Target, a PTS EIIB type-2 domain-containing protein from Bacillota (possibly a single domain of it): MKKKILVACGAGVCTSTVALQKLQAKMAEEGLADQVAYGQCSVADLPMNAENYDVVVTTSRVEGDYGTPVVFGLPFITSIGMDDCVDEILDILEL

Starting binder, a nanobody (VHH): QVQLQESGGGLVQPGGSLRLSCAASGDISNFFSIGWYRQSPGKQRELVATIDSDGLPYHVYSVKGRFTISRENAKNAWYLQMNSLKPEDTGVYYCHALSFDLRHSWGQGTQVTVSS

The two are predicted to dock like this:
């Protein structure tokens, strides 16, 4: 059964596509591409969407509890610290 | 292209405080993020703290509660208040800005040394 990752960006800036592309590349490098599925939304839509996913990766700082773990995904934009961020995601997903 | 210059580094005893400043050559209100990174000898550069385009700060776990990032848009500057410094905080601190077109700007670095 595939684990589901939601990538979210802040209003007015859509960096989630960049982060998603980087994350997909890292999952393929780890041999995990067929074990994960992805969605995208804005941060404003997190209350509606987060419960359908196993982890949320944001490109901006968010506040609140959405019932799903949230990982701060700035490393996927900066390319600094991506391996640590991926490790956190994999720990949450138990992969 | 924005130029960044750090100041405020130095030698301090454990438990002490320093305040780093980053001066930018232009307007800082329209960056995707601004922040601070550090590099200890023999290690890769690592994130310390950021402020995003909405003004929300983020601090990595190892400095949370001890360091505080802040900014002054009117002065084109941002700061890192470092309290309760530990020897593990020793390193070169770089200010950083990331534009919305994903261009990086870095300062030249300021040395922070925490030792007894």
């Amino acid at each position: 059964m595939k684990k589901k990752i939601l990538v979210a960006c802040g209003a007015g800036v859509c960096t989630s596509t960049v982060a998603l592309q980087k994350l997909q590349a890292k999952m393929a490098e780890e041999g995990l591409a067929d074990q994960v599925a992805y969605g995208q939304c804005s941060v404003a839509d997190l209350p509606m969407n987060a419960e359908n996913y196993d982890v949320v990766v944001t490109t901006s700082r968010v506040e609140g509890d959405y019932g799903t773990p949230v990982v701060f995904g700035l490393p996927f934009i900066t390319s600094i610290g991506m391996d640590d961020c991926v490790d956190e995601i994999l720990d949450i997903l138990e992969l | 292209q924005v130029q960044l210059q750090e100041s405020g580094g130095g030698l301090v005893q454990p438990g002490g405080s320093l305040r780093l400043s980053c001066a930018a050559s232009g307007d800082i209100s329209n960056f995707f993020s601004i922040g601070w990174y550090r590099q200890s000898p023999g290690k890769q550069r690592e994130l310390v703290a950021t402020i995003d385009s909405d003004g929300l700060p983020y601090h990595v776990y190892s400095v949370k509660g001890r360091f505080t990032i802040s900014r002054e848009n009117a002065k084109n500057a941002w700061y890192l208040q470092m309290n309760s410094l530990k020897p593990e905080d020793t390193g070169v601190y770089y200010c950083h800005a990331l534009s919305f077109d994903l261009r990086h700007s870095w300062g030249q670095g300021t040395q922070v040394t925490v030792s007894s």

The target site spans helix residues Thr15, Val18, Leu74, Ile77 and Thr78, strand residue Phe72, and loop residues Val13, Thr59, Ser60, Arg61, Glu63 and Ile80. The binder's CDR1 lies near target Thr15 and Thr59, CDR2 meets Arg61 and Phe72, CDR3 covers Val13, Val18, Ile77 and Thr78, and the framework rests on Ile80.

Numbering is sequential along each chain rather than by an antibody scheme, and every substitution is in the binder. All structures and outcomes are computed predictions, untested by experiment.

## Design 1: positions 52 and 104

Asp52 to Glu lengthens a CDR2 residue that hydrogen-bonds to the target's Arg61 backbone, and His104 to Gln replaces a CDR3 ring lying against target Thr78. Predicted affinity increases greatly over the start, making this the running best.

Glu52 keeps the bond and packs against target Ser60 and Arg61, while Gln104 adds a bond to the Thr78 backbone. Binder Phe32 loses contact with target Thr59. Better reach for polar groups may explain the gain, though neither substitution is isolated.

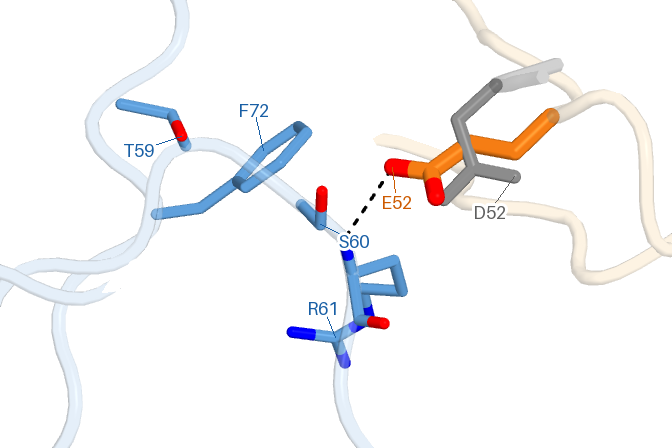
Asp52 to Glu, with the old side chain gray, the new one orange, and target Thr59, Ser60, Arg61 and Phe72 blue. In every panel, a dashed line is a polar contact in that particular model; a bond that most other predictions lack is treated as absent in the text.

## Design 2: positions 32 and 33

In CDR1, Phe32 to Trp enlarges a ring touching target Val13, and Ser33 to Tyr replaces a residue that only grazes target Leu74. The pair is expected to enhance affinity and is carried forward.

Trp32 lies against target Thr15, Thr59 and Ile77. Tyr33 covers target Phe72 and Leu74 and hydrogen-bonds to the Thr59 backbone. Binder Glu52 gains a bond to target Ser60, while Leu56 eases off target Arg61. The larger rings probably fill space left open before.

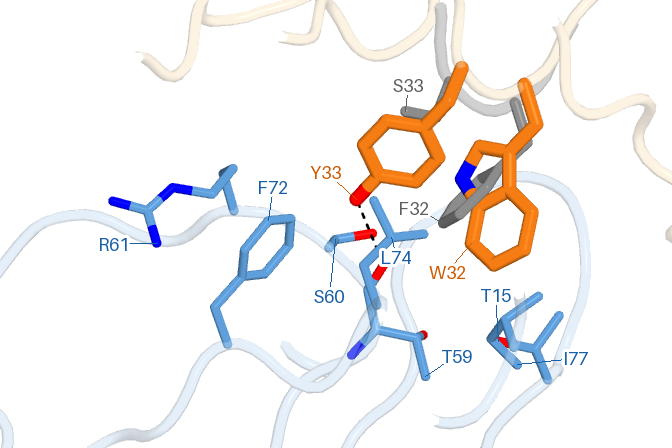
Phe32 to Trp and Ser33 to Tyr, with target Thr15, Thr59, Phe72, Leu74 and Ile77.

## Design 3: positions 32 and 33

Trp32 to Glu and Tyr33 to Val replace the rings covering target Thr15, Thr59, Phe72, Leu74 and Ile77. The design is far inferior to the running best by the score.

Glu32 only brushes target Val13 and Thr15, and Val33 holds no lasting contact. Hydrogen bonds to target Ser60 and Thr78 also disappear. A charge and a short branch seem poor replacements for broad aromatic surfaces.

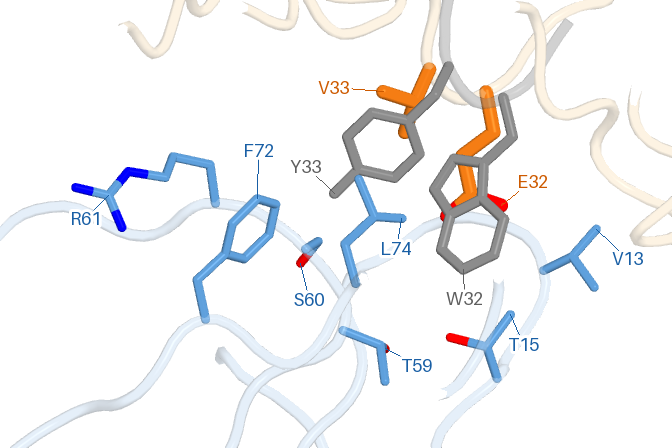
Trp32 to Glu and Tyr33 to Val, with target Val13, Thr15, Thr59 and Leu74.

## Design 4: positions 58 and 98

Tyr58 to Gly changes a CDR2 residue resting on target Arg61 and Phe72, and Leu98 to Ser changes one on target Ile77. Together they are predicted to impair binding severely.

The binder cannot be placed reliably, so its contacts are unknown. Both substitutions shed nonpolar surface, a plausible cause.

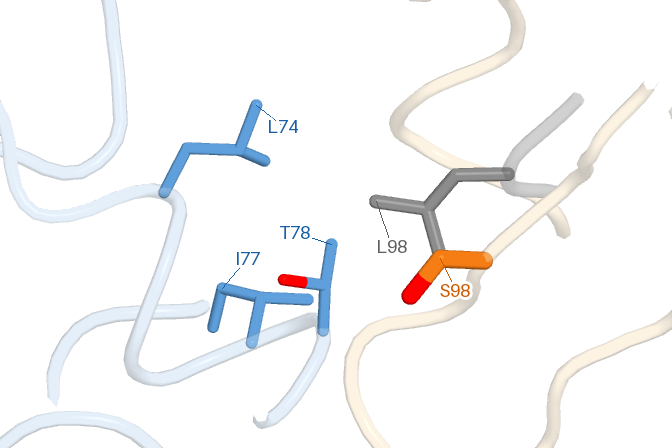
Leu98 to Ser, with target Leu74, Ile77 and Thr78.

## Design 5: positions 33, 56, 58 and 102

Tyr33 to Glu and Tyr58 to Gln replace the rings on target Phe72. Leu56 to Val and Leu102 to Tyr alter light contacts near target Arg61 and Val18, respectively. Predicted affinity decreases sharply.

No dependable pose emerges. Loss of aromatic packing may be responsible, but the four effects cannot be separated.

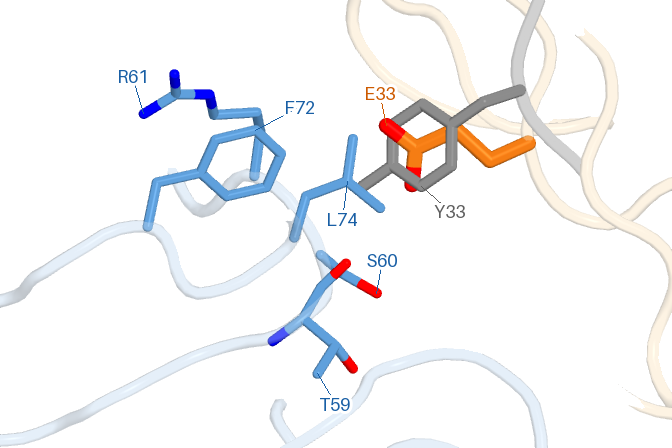
Tyr33 to Glu, with target Thr59, Phe72 and Leu74.

## Design 6: positions 52, 58, 100 and 102

Glu52 to Ile and Tyr58 to Arg change partners of target Ser60, Arg61 and Phe72. Phe100 to Leu alters the contact with target Val13, and Leu102 to Gly a marginal one with the helices. The set is expected to hurt greatly.

The modelled arrangement is uncertain. Isoleucine cannot form side-chain hydrogen bonds, and Arg58 could repel target Arg61.

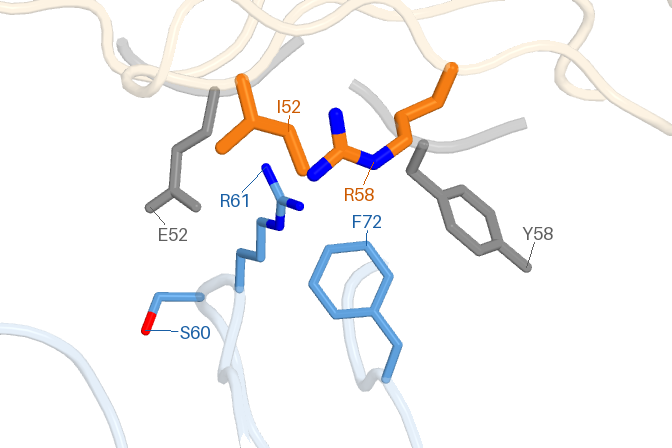
Tyr58 to Arg and Glu52 to Ile, with target Ser60, Arg61 and Phe72.

## Design 7: positions 52 and 58

Glu52 to Leu replaces the residue bonded to target Ser60 and Arg61, and Tyr58 to Pro the ring on target Arg61 and Phe72. By the score, the result is far inferior.

With no trustworthy pose, the explanation rests on chemistry: leucine lacks the carboxylate, and proline lacks the aromatic face and may distort the backbone.

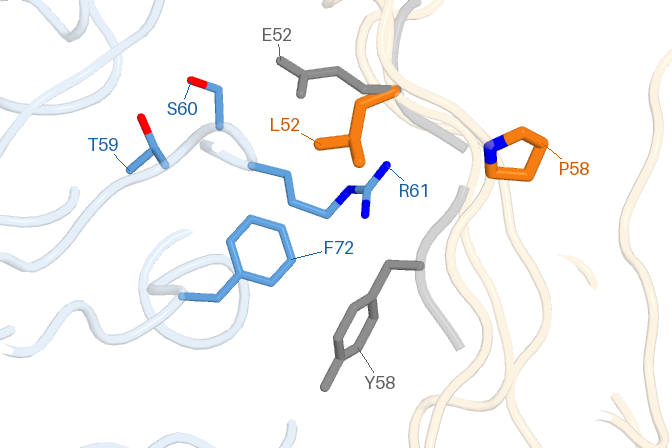
Glu52 to Leu and Tyr58 to Pro, with target Ser60, Arg61 and Phe72.

## Design 8: positions 52, 56, 58 and 100

Glu52 to Pro, Leu56 to Tyr and Tyr58 to Arg alter the residues around target Arg61, while Phe100 to Trp enlarges the ring on target Val13. This is expected to reduce affinity substantially.

Pro52, Tyr56 and Trp100 make only glancing contacts. Arg58 still reaches target Phe72, now joined by binder Thr50, but brings positive charge close to target Arg61. Repulsion and lost hydrogen bonds probably both contribute.

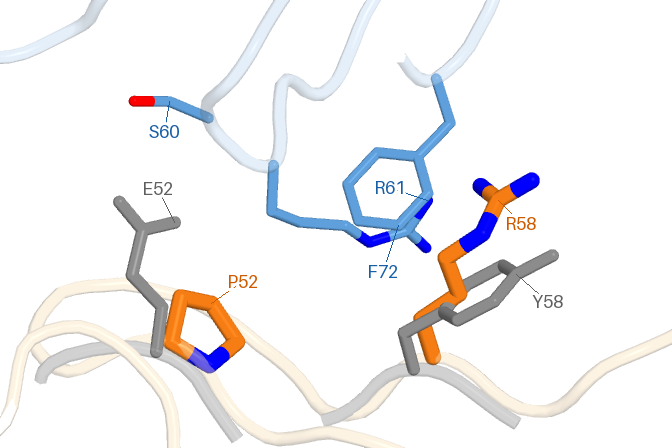
Tyr58 to Arg and Glu52 to Pro, with target Ser60, Arg61 and Phe72.

## Design 9: positions 32 and 33

Trp32 to Tyr changes the ring on target Thr15, Thr59 and Ile77, and Tyr33 to Val the one on target Phe72 and Leu74. Predicted affinity decreases.

Tyr32 retains target Thr15 and hydrogen-bonds to Thr59, while Val33 reaches only target Leu74. Binder Glu52 loses its bond to target Ser60. The drop is smaller than in design 3, which differs only at position 32, so the predictions favor tyrosine over glutamate there.

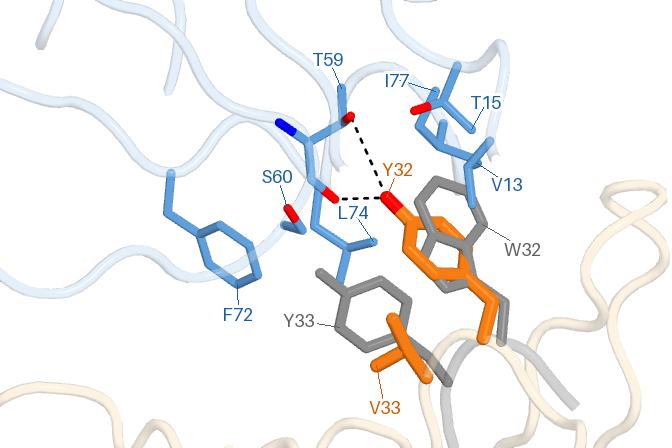
Trp32 to Tyr and Tyr33 to Val, with target Thr15, Thr59, Phe72 and Leu74.

## Design 10: positions 32, 33, 50 and 52

Trp32 to Arg, Tyr33 to Phe and Glu52 to Asn change residues along the target's Thr59 to Arg61 stretch, and Thr50 to Ile changes one skimming target Leu74. The combination is predicted to impair binding greatly.

Ile50 meets target Phe72 and Phe33 keeps target Leu74, but Arg32 scarcely engages and Asn52 has no stable partner. Binder Phe100 also leaves target Val13. The added packing apparently cannot offset these losses.

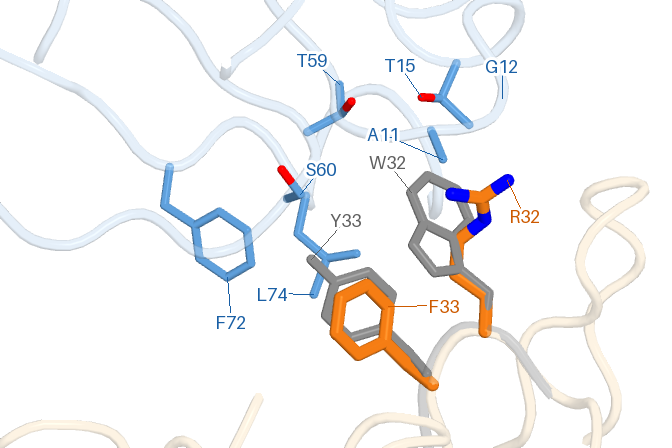
Tyr33 to Phe and Trp32 to Arg, with target Ala11, Thr15, Thr59 and Leu74.

## Design 11: positions 52 and 96

Glu52 to Gln neutralizes the partner of target Ser60 and Arg61, and His96 to Tyr enlarges a CDR3 residue just touching target Thr78. The design is far inferior by the score.

Gln52 keeps the bond to the target's Arg61 backbone but not to Ser60. Tyr96 settles against target Thr78, while binder Gln104 loses its bond there. Either the missing carboxylate or crowding near Thr78 could be responsible.

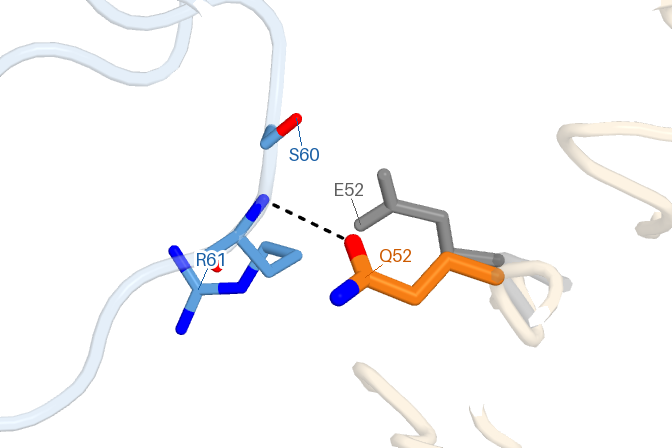
Glu52 to Gln, with target Ser60 and Arg61.

## Design 12: positions 52, 98, 100 and 104

Glu52 to Tyr, Leu98 to Thr, Phe100 to Ile and Gln104 to Trp replace partners of target Ser60, Ile77, Val13 and Thr78, respectively. Predicted affinity decreases steeply.

The binder's placement is unresolved. Bulky rings may fit poorly where flexible polar side chains reached the target backbone.

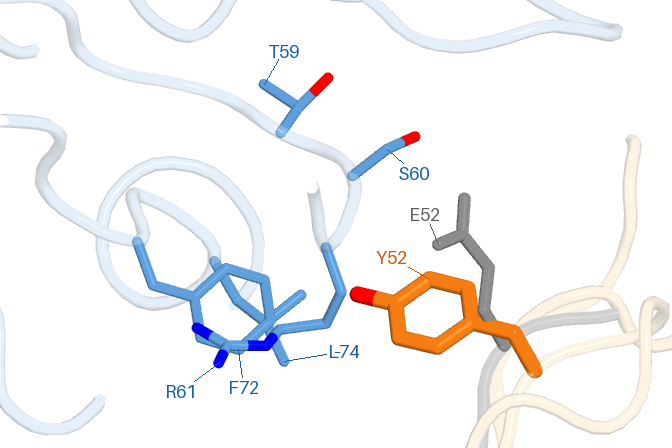
Glu52 to Tyr, laid onto the earlier design's pose, with target Thr59, Ser60, Arg61 and Phe72.

## Design 13: positions 52 and 58

Glu52 to Arg reverses the charge beside target Ser60 and Arg61, and Tyr58 to Asp replaces the ring on target Arg61 and Phe72. The pair is expected to hurt severely.

Arg52 merely grazes target Ser60. Asp58 touches target Arg61 but not Phe72, suggesting that an opposite charge nearby does not make up for the lost bonds and packing.

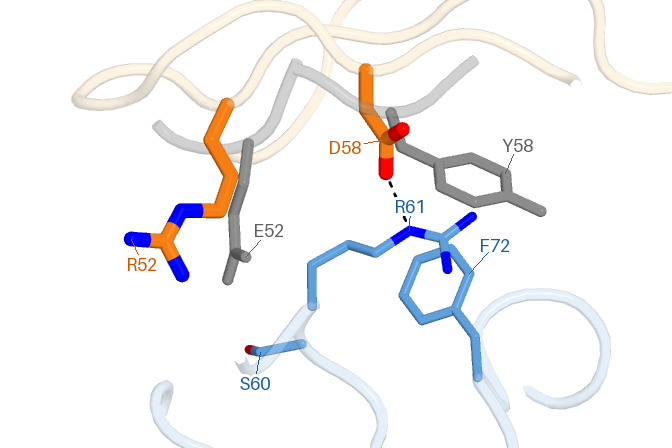
Tyr58 to Asp and Glu52 to Arg, with target Ser60, Arg61 and Phe72.

## Design 14: positions 58 and 102

Tyr58 to Pro changes the ring on target Arg61 and Phe72, and Leu102 to Glu changes a residue loosely touching target Thr15, Val18 and Ile77. This is expected to reduce affinity.

Glu102 packs against target Val18 and Ile77, and binder His59 reaches target Arg61, but Pro58 makes no persistent contact. Losing the tyrosine probably outweighs the additions.

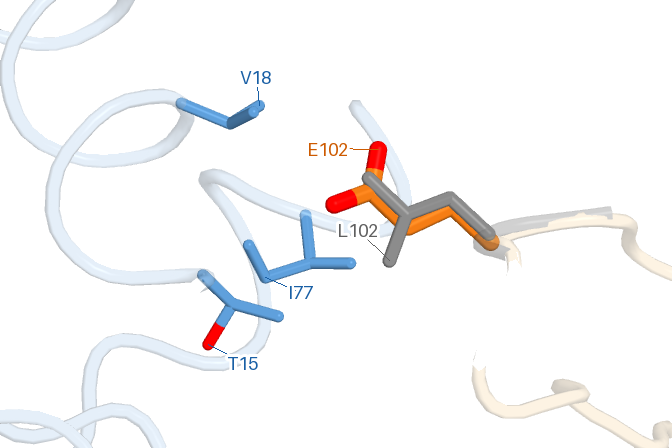
Leu102 to Glu, with target Thr15, Val18 and Ile77.

## Design 15: positions 33 and 54

Tyr33 to Val replaces the partner of target Thr59, Phe72 and Leu74, and Asp54 to Asn neutralizes a CDR2 residue without a regular target contact. The design is inferior by the score.

Val33 hardly reaches target Leu74, and Asn54 remains unengaged. Binder Trp32 leaves target Ile77. As in the other Val33 designs, Glu52 loses its bond to target Ser60, which suggests that the ring at position 33 also supports neighboring contacts.

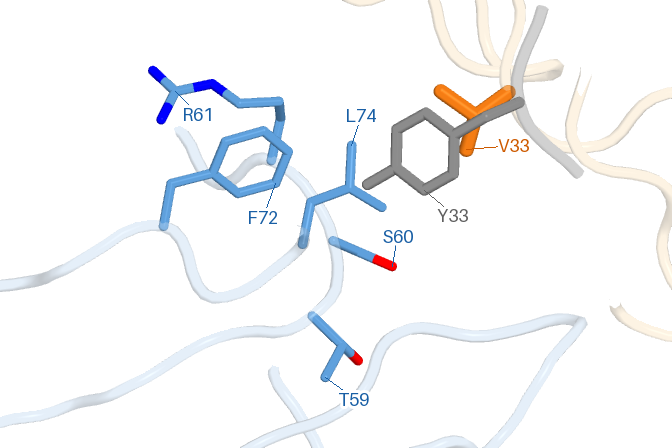
Tyr33 to Val, with target Thr59, Ser60, Phe72 and Leu74.

## Design 16: positions 31, 54, 99 and 101

Phe31 to Leu in CDR1, Asp54 to Asn in CDR2, and Ser99 to Thr and Asp101 to Ala in CDR3 all change residues without sustained target contact. They are predicted to improve binding, and this design replaces design 2 as the running best.

Of the four, only Asn54 touches the target, faintly, at Arg61. Elsewhere in the binder, Tyr33 gains a bond to the target's Arg61 backbone, Thr50 packs against Phe72 and Leu56 against Arg61, while Trp32 leaves Ile77. The benefit may be indirect, through loop shape or reduced negative charge, and no single substitution can be credited.

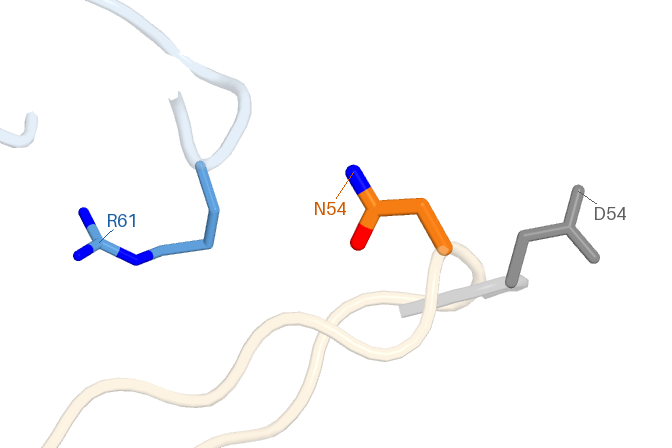
Asp54 to Asn, with target Arg61.

## Design 17: positions 50 and 104

Thr50 to Lys changes a residue against target Phe72, and Gln104 to Leu one bonded to the target's Thr78 backbone. Relative to the new running best, predicted affinity decreases greatly.

No reliable complex is obtained. Lysine may bring charge into a nonpolar patch, and leucine cannot reproduce the amide's hydrogen bond.

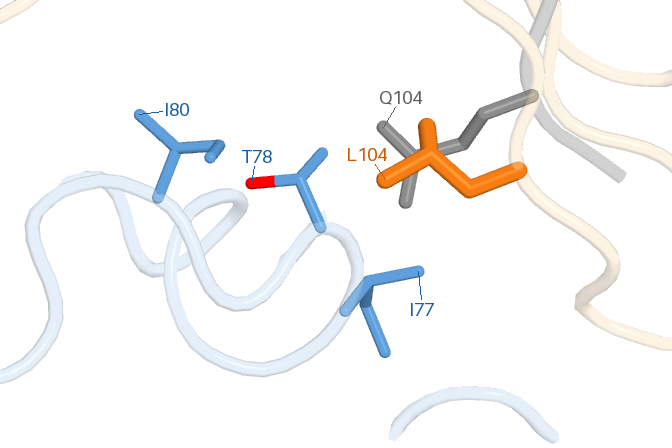
Gln104 to Leu, with target Ile77, Thr78 and Ile80.

## Design 18: positions 33 and 58

Tyr33 to Phe changes the residue bonded to the target backbone at Thr59 and Arg61, and Tyr58 to Leu the ring on target Arg61 and Phe72. The substitutions are expected to hurt.

Both new residues keep their packing partners, but position 33 loses its hydrogen bonds and binder Thr50 leaves target Phe72. This points to a role for the Tyr33 hydroxyl, although Leu58 may share the cost.

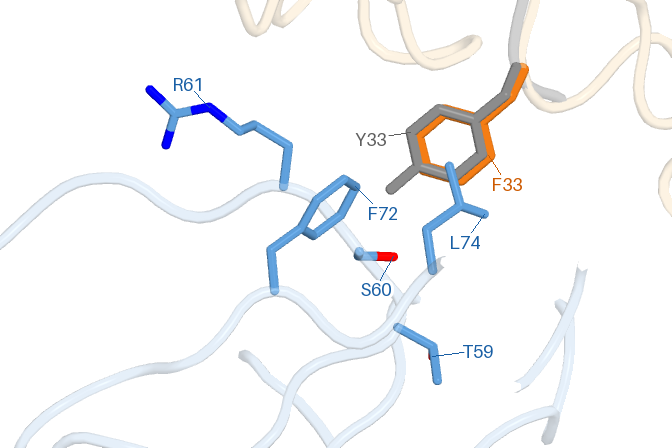
Tyr33 to Phe, with target Thr59, Arg61, Phe72 and Leu74.

## Design 19: positions 33 and 57

Tyr33 to Leu replaces the partner of target Thr59, Arg61, Phe72 and Leu74. Pro57 to Trp changes a CDR2 residue whose backbone hydrogen-bonds to target Arg61. The result is far inferior by the score.

Leu33 keeps only target Leu74, and Trp57 skims target Arg61 without the bond. Binder Thr50 and Leu56 lose target Phe72 and Glu63, though Leu102 gains Val18. The missing ring and an altered CDR2 shape are both plausible causes.

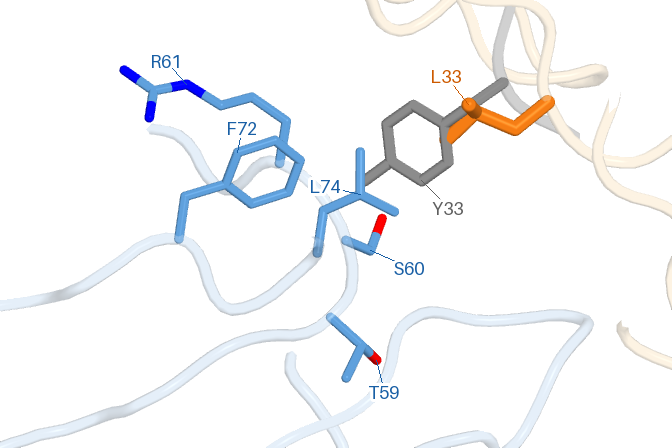
Tyr33 to Leu, with target Thr59, Arg61, Phe72 and Leu74.

## The best design and what the target favors

Design 16 is the best overall, far superior to the start by the score, and its interface is predicted with confidence. It carries Asp52 to Glu and His104 to Gln from design 1, Phe32 to Trp and Ser33 to Tyr from design 2, and its own Phe31 to Leu, Asp54 to Asn, Ser99 to Thr and Asp101 to Ala.

Final sequence: QVQLQESGGGLVQPGGSLRLSCAASGDISNLWYIGWYRQSPGKQRELVATIESNGLPYHVYSVKGRFTISRENAKNAWYLQMNSLKPEDTGVYYCHALTFALRQSWGQGTQVTVSS

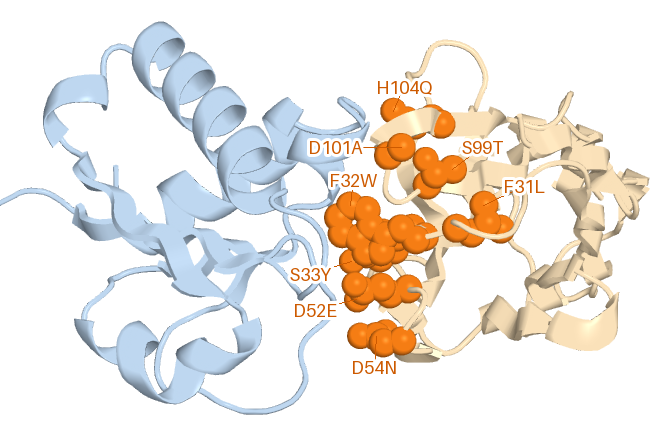
The final complex, with the target pale blue, the binder pale orange, and side chains that differ from the start as orange spheres.

The predictions favor a binder that hydrogen-bonds to the target's Thr59 to Arg61 loop while covering the adjacent Phe72 and Leu74. Tyrosine at binder position 33 does both. It is supported by a large aromatic residue at 32, glutamate at 52, tyrosine at 58 and the backbone of Pro57. Across the rest of the site, the favored binder has Gln104 bonded to the target's Thr78 backbone, with Leu98 on target Ile77, Phe100 on target Val13, and the unvaried framework residues Tyr37 and Trp106 on target Ile80.

The predictions disfavor charge at binder position 32, smaller side chains at 33 or 58, loss of the carboxylate at 52, positive charge near target Arg61, and nonpolar residues at 104. Because every design combines substitutions, these preferences are largely inferences from recurring patterns.